Student: What is the starting design, and how does it sit on its target?

The target, a vertebrate beta/gamma crystallin 'Greek key' domain-containing protein: MSRCNSIRVESGAWVLYERPNFMGHQYVLTRGEYPDYQRWMGLNDRLSSCKMVHFVNRGSQYKIQLYEKPDFGGQAFEGSDDCPSLLEKIHWREVNSCKVLDGWWVFYEHPNYRGRQYFLEKGEYPKHGDWGAASPTVQSFRRFTE

The starting minibinder: MLPPGEKLGEDTYFARDDDGRPYLSRLAKDPETRTLTPSHRDLPPDATEAEIRAAARRFARETR

In silico complex, binder last:
Amino acid sequence: MSRCNSIRVESGAWVLYERPNFMGHQYVLTRGEYPDYQRWMGLNDRLSSCKMVHFVNRGSQYKIQLYEKPDFGGQAFEGSDDCPSLLEKIHWREVNSCKVLDGWWVFYEHPNYRGRQYFLEKGEYPKHGDWGAASPTVQSFRRFTE
Amino acid sequence: MLPPGEKLGEDTYFARDDDGRPYLSRLAKDPETRTLTPSHRDLPPDATEAEIRAAARRFARETR
């Protein structure tokens, strides 16, 4: 059985990207050892770039606004806590734009924090491509804390 | 000015944090163990492109 690459995160938190230039699948990792790609929930052992999660304000409040349509259109939902099921909480299966007002957040394509994941930091995301997603599908999301 | 994500070497990229502060990111691979290790190096806020590229070369040498 051939062994895949491993990852060692020595400190802090990181978003690792499948492709160069912060592109492709995203994996959010904290300090620790990840001996194979199954440990970071990867499809394969291909990782090419990374971005540091910079926790600028300890104890920051967490606030996110989700929008039904691109460019912050349609119905809006404001959250400050983890959401294991978007369908159950607000009856949506997708998010087409969002604003991260405070804190750091991870979107997931499936309920209960499963499937492809997308890291978001403070800022505005007028369309799903702005958080690196090929589809607006989001069925859970949660805060990312130190 | 360099855009975030600009490749500055085999494993080194230019980035900015959420406050706009520039840094270098590097995903170094140990050739013997095949272990990937992410690391960063903060840059002066007023660093020029030439200074950034020189810093990236130093960073890669220091972290293999």

Tutor: All structures and outcomes here come from computation, not experiment. The binder meets the target with three strands. On the first, Y13 lies against target P20, N21, F22 and S49. On the second, Y23 and S25 hydrogen-bond to the backbone of target M52 and C50. The third pairs with the target backbone at S6 and R8, and carries P38 and H40 up to target W14. Each mutant is compared with the reference, the best design so far.

Student: What does P38K do?

Tutor: It scores far below the reference. The proline rests against target V9, W14 and C50, and with lysine no reliable pose emerges. A long, charged side chain probably suits that nonpolar patch poorly.

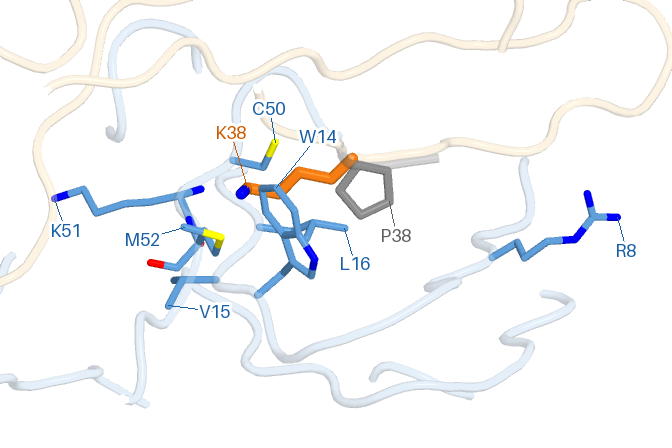
P38K overlaid on the earlier pose near target W14, L16 and C50, with the old side chain gray, the new one orange and target residues blue. Dashes in these pictures mark polar contacts in a single prediction; some don't hold up in repeat predictions, and the text doesn't count them.

Student: And D18E+P38A?

Tutor: This also falls far below. Alanine keeps target V9 and W14 but loses C50, while the glutamate, on a loop, trades one acidic target neighbor, E121, for another, E146. The binder shifts, pulling its Y13 off target P20, N21 and F22. This pair alone cannot tell us which edit is responsible.

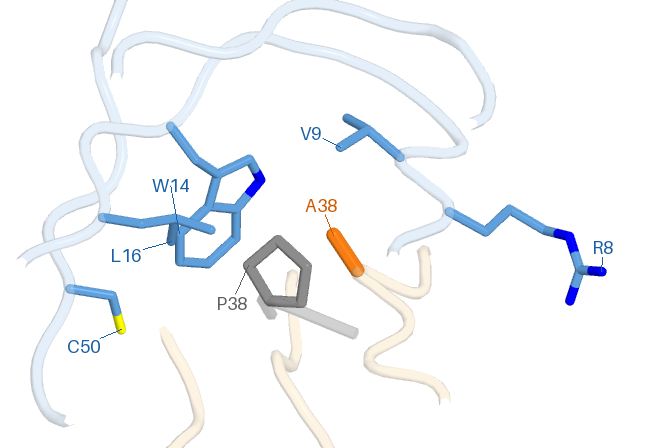
P38A with target V9, W14 and C50.

Student: How about S25A?

Tutor: The mutant scores far below the reference. Alanine touches target W14 and C50 but has no hydroxyl to bond with the C50 backbone, and binder Y13 again leaves target P20, N21 and F22. That hydrogen bond may help hold the sheet in position.

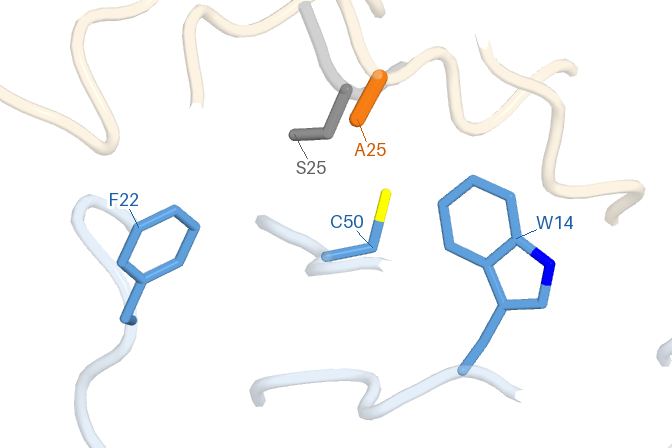
S25A beside target W14, F22 and C50.

Student: What happens with H40Y?

Tutor: It lands far below. Histidine lies against target W14 and M52, whereas tyrosine leaves the placement of the binder uncertain. The larger ring may not fit there.

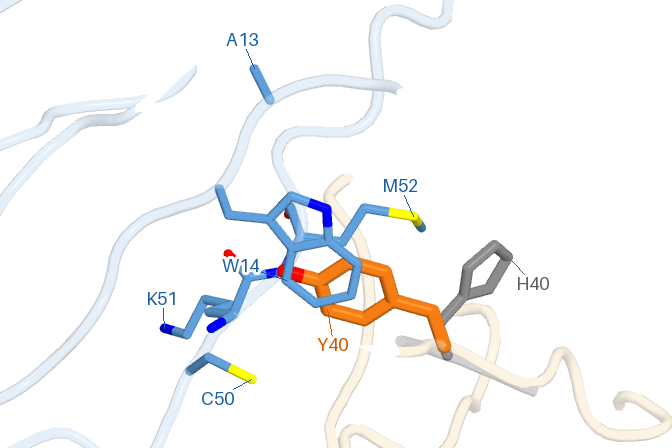
H40Y overlaid on the earlier pose near target W14 and M52.

Student: And Y13W?

Tutor: Its score is far below the reference. Tryptophan keeps target F22 and S49 and adds S48, but gives up P20 and N21. Binder L27 also loses target L16, L47 and S48, so the bulkier ring seems to disturb the neighboring strand.

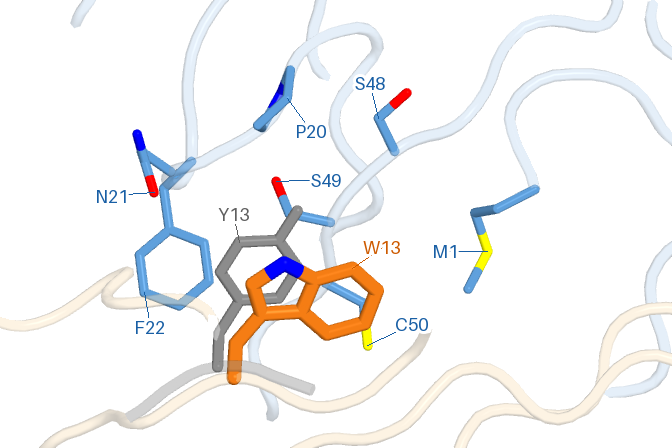
Y13W among target P20, N21, F22, S48 and S49.

Student: What about R34G+P38Y?

Tutor: Far below, with no dependable pose. In the reference, R34 touches target N5 and pairs with the S6 backbone. Glycine could loosen that strand, and tyrosine could crowd the proline's site, but the two effects cannot be separated.

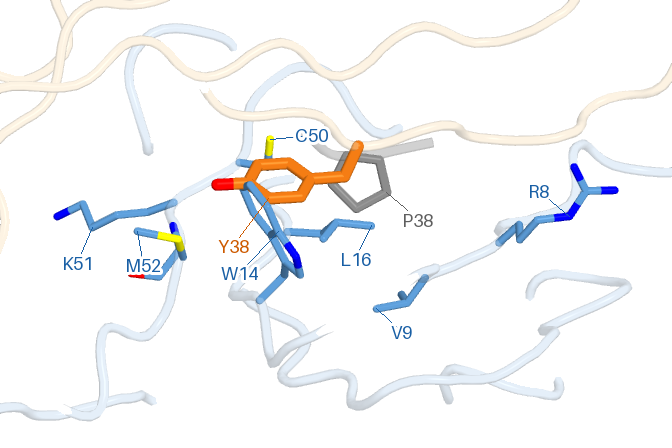
P38Y overlaid on the earlier pose near target V9, W14 and C50.

Student: How does L36A fare?

Tutor: It scores above the reference and replaces it. Alanine gives up leucine's contact with target L47, touches C4 instead, and keeps the backbone bonds to S6 and R8. Binder K29 now reaches target C4 and the L47 backbone, and binder T33 forms a backbone bond to target N5. The smaller side chain plausibly lets these neighbors settle closer.

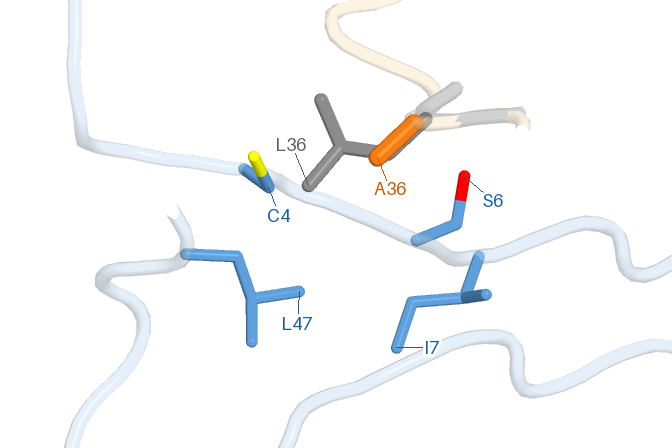
L36A with target C4, S6, I7 and L47.

Student: What does S25T+A36L give?

Tutor: A score below the new reference. Threonine preserves the bond to target C50 and adds contact with W14. Leucine regains target L47, but binder K29 loses its hold on target C4 and L47. That reverses much of the previous gain and points toward leucine, though both edits are present. A36 stays.

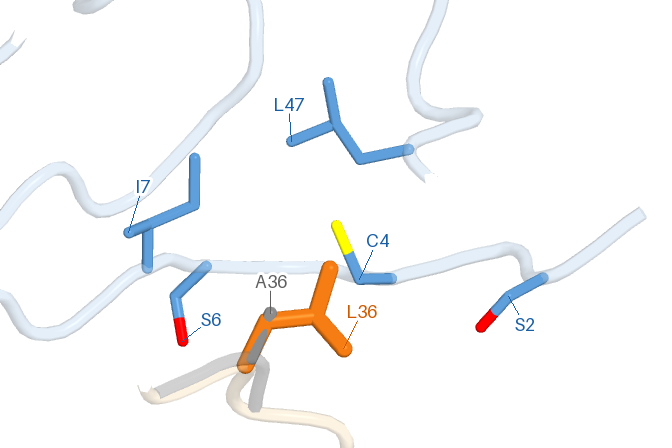
A36L with target C4, S6, I7 and L47.

Student: And P38Q?

Tutor: That one scores far below. Glutamine bonds to the backbone of target E10 and S11 but abandons L16 and C50, both of which proline touches in this reference. The binder shifts, and its Y13 leaves the patch around target F22. The new hydrogen bonds apparently cannot make up for the lost fit.

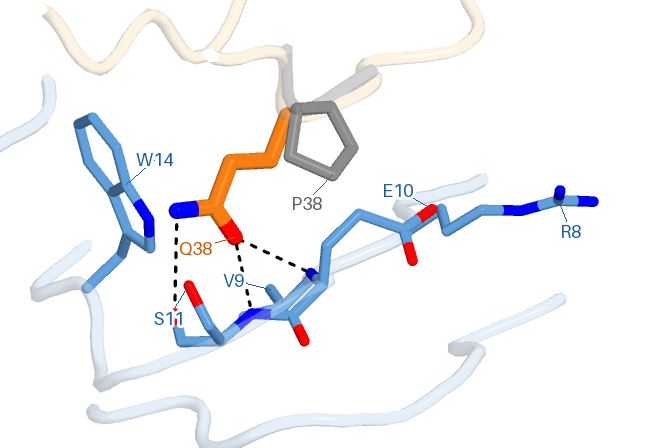
P38Q near target V9, E10, S11 and W14, with the old binder overlaid on the new pose.

Student: What comes of P4G+P38W?

Tutor: The pair falls far below, and no convincing complex is predicted. Binder P4, on a loop, only grazes target F22, while P38 sits among target V9, W14, L16 and C50. Crowding by tryptophan is the likelier cause, although it is not tested alone.

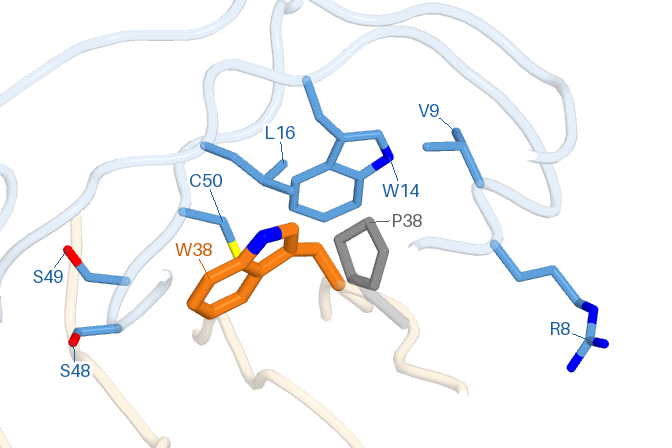
P38W overlaid on the earlier pose near target V9, W14, L16 and C50.

Student: How about Y13H+A60I?

Tutor: It scores above the reference, and both edits carry forward. Histidine loses target P20 but keeps F22 and S49, and hydrogen-bonds to the N21 backbone. A compact ring with a donor nitrogen may suit this site. Binder D18 also gains a bond to target W104. Position 60, on the helix, has no lasting target contact before or after, and neither edit can take sole credit.

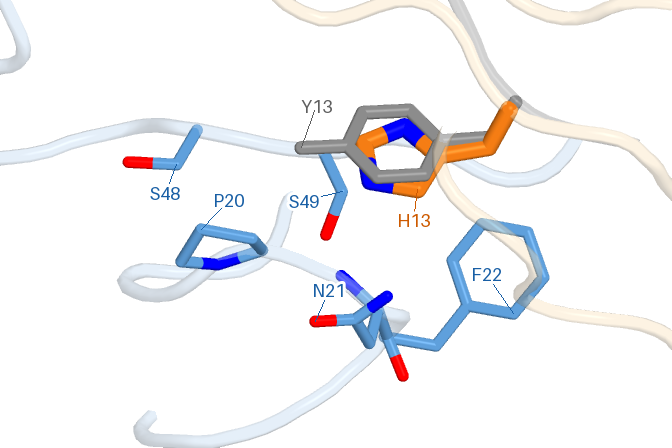
Y13H among target P20, N21, F22 and S49.

Student: What does D18Q do?

Tutor: This mutant comes out above and becomes the reference. Aspartate forms a salt bridge with target R58 but lies near the negatively charged E121. Glutamine keeps the hydrogen bond to target W104 and also rests against it. Both binder 18 and D19 lose salt bridges to R58, so relief of repulsion and better packing presumably outweigh them.

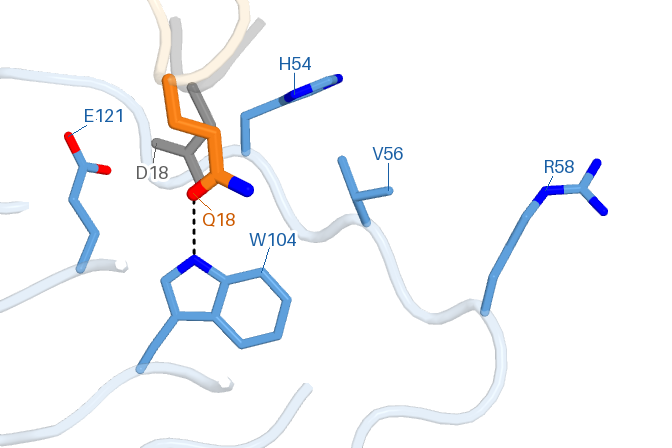
D18Q with target R58, W104 and E121.

Student: And S25T by itself?

Tutor: It scores about level with the reference, so serine stays. Threonine retains the bond to the target C50 backbone and adds contact with W14, while binder Q18 loses target W104. Set beside S25A, this suggests the hydroxyl is what matters. It also supports blaming leucine in S25T+A36L.

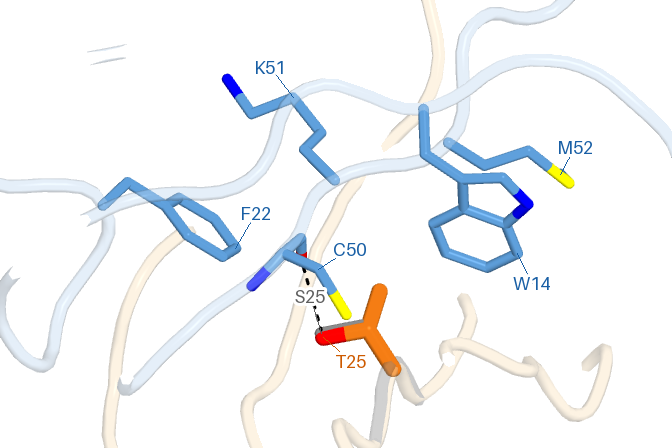
S25T beside target W14, C50 and M52.

Student: What about A36W?

Tutor: The score drops far below the reference, and the pose becomes uncertain. Alanine tucks against target C4 where the backbones pair. With alanine ahead of leucine and tryptophan doing so poorly, space there appears limited.

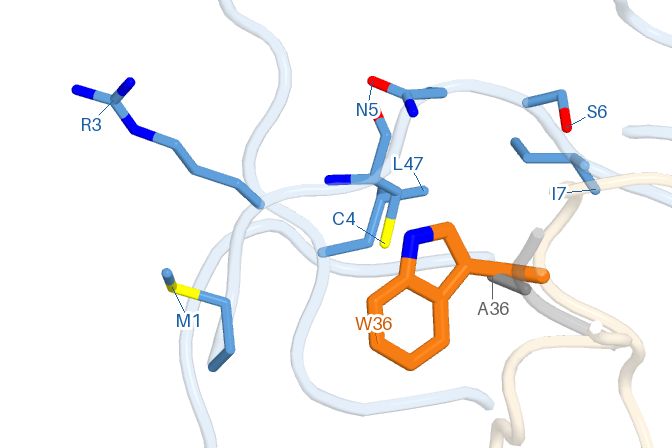
A36W overlaid on the earlier pose near target C4, S6, I7 and L47.

Student: How does E6A do?

Tutor: Its score is essentially unchanged, and the edit is not kept. Either side chain on this loop merely brushes target N21, so there is probably little to gain or lose.

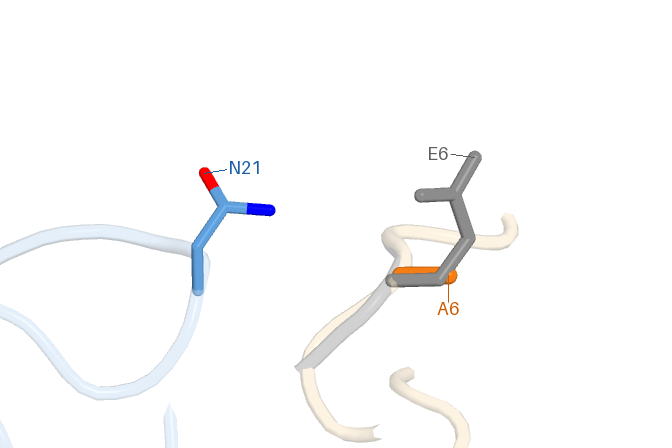
E6A near target N21.

Student: And R26H+P38F?

Tutor: Together they score far below. Position 26, on the second strand, only skims the target, at C50 before and W14 after. Phenylalanine keeps all of proline's partners and adds target I7, but the binder shifts: its G5 and H13 lose their bonds to target N21, and H13 leaves F22. The larger ring may gain locally at the expense of the overall fit, though R26H could contribute.

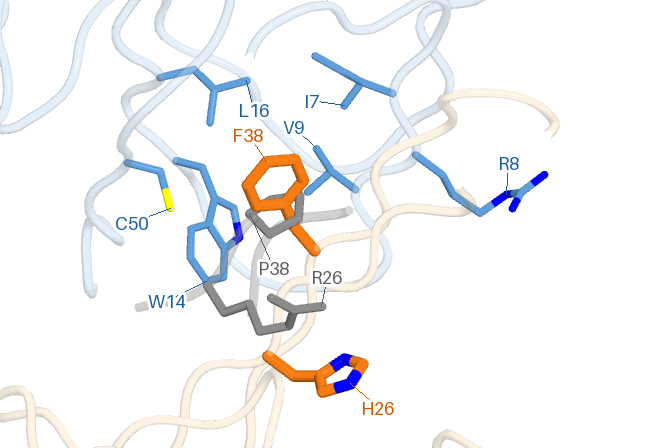
P38F and R26H with target I7, V9, W14, L16 and C50.

Student: What does P38A do alone?

Tutor: It scores far below the reference. Alanine forms backbone bonds with target R8, E10 and S11 but loses L16 and C50. Again the binder moves away from target N21 and F22. Since smaller and larger replacements both lose, proline's particular shape and backbone constraint probably set how the strand lies.

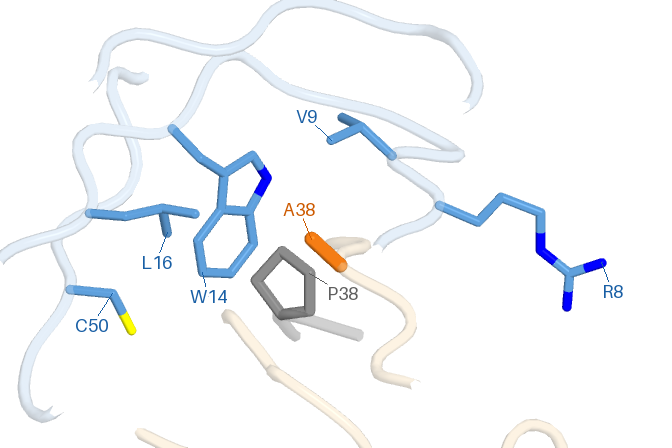
P38A with target R8, V9, W14, L16 and C50.

Student: How about D19F+T33N?

Tutor: Far below, with no trustworthy pose. Both positions are on loops: D19 lightly touches target H54 and V56, and T33 makes a backbone bond to target N5. These contacts don't reveal which edit does the damage.

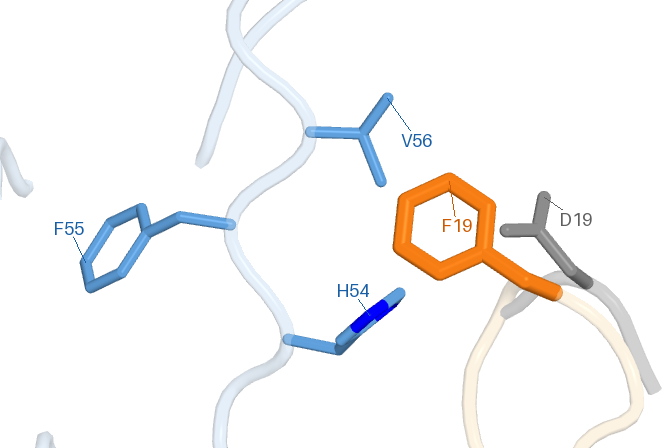
D19F overlaid on the earlier pose near target H54, F55 and V56.

Student: And Y23I+T37E?

Tutor: This mutant scores far below the reference. The binder shifts, and neither new residue holds a target contact. Isoleucine cannot make tyrosine's hydrogen bond to the target M52 backbone, and glutamate replaces a threonine that touches the acidic target E10. A lost bond, charge repulsion or both could be responsible.

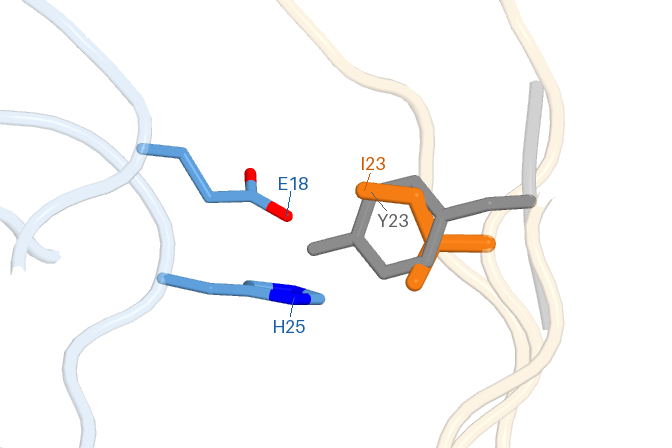
Y23I near target E18 and H25, with the old binder overlaid on the new pose.

Student: Which design is best overall?

Tutor: The one carrying Y13H+D18Q+L36A+A60I. It scores far above the start, and its interface is predicted with confidence.

Its sequence: MLPPGEKLGEDTHFARDQDGRPYLSRLAKDPETRTATPSHRDLPPDATEAEIRAAARRFIRETR

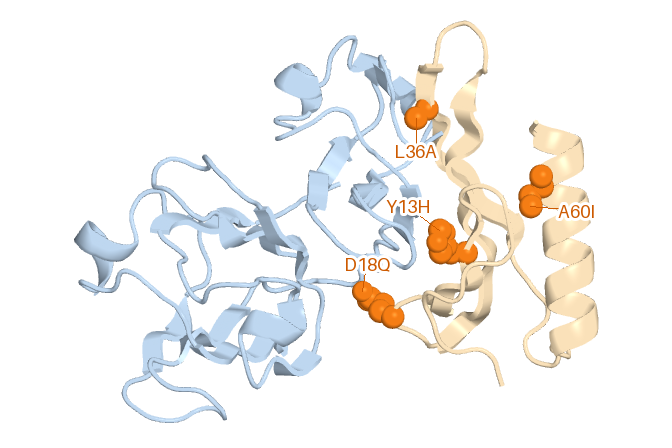
The final complex, with the target pale blue, the binder pale orange and side chains that differ from the start as orange spheres.

Student: So what does this target want from a binder?

Tutor: The predictions favor a third strand that pairs with the target backbone from N5 to R8, with a small alanine at binder 36 and proline at 38 against target V9, W14, L16 and C50. They favor a hydroxyl at binder 25, from serine or threonine, for the target C50 backbone, and neutral glutamine at binder 18 beside target W104 and E121.

Histidine at binder 13, against target N21 and F22, belongs to the best design, though its gain is shared with A60I. Binder H40 and Y23, both on target M52, look worth keeping, with weaker evidence for Y23 because it changes only in a pair.

The predictions argue against replacing P38, against the larger rings tried at 13, 36 and 40, and against gaining local contacts at the cost of pulling the binder off target N21 and F22.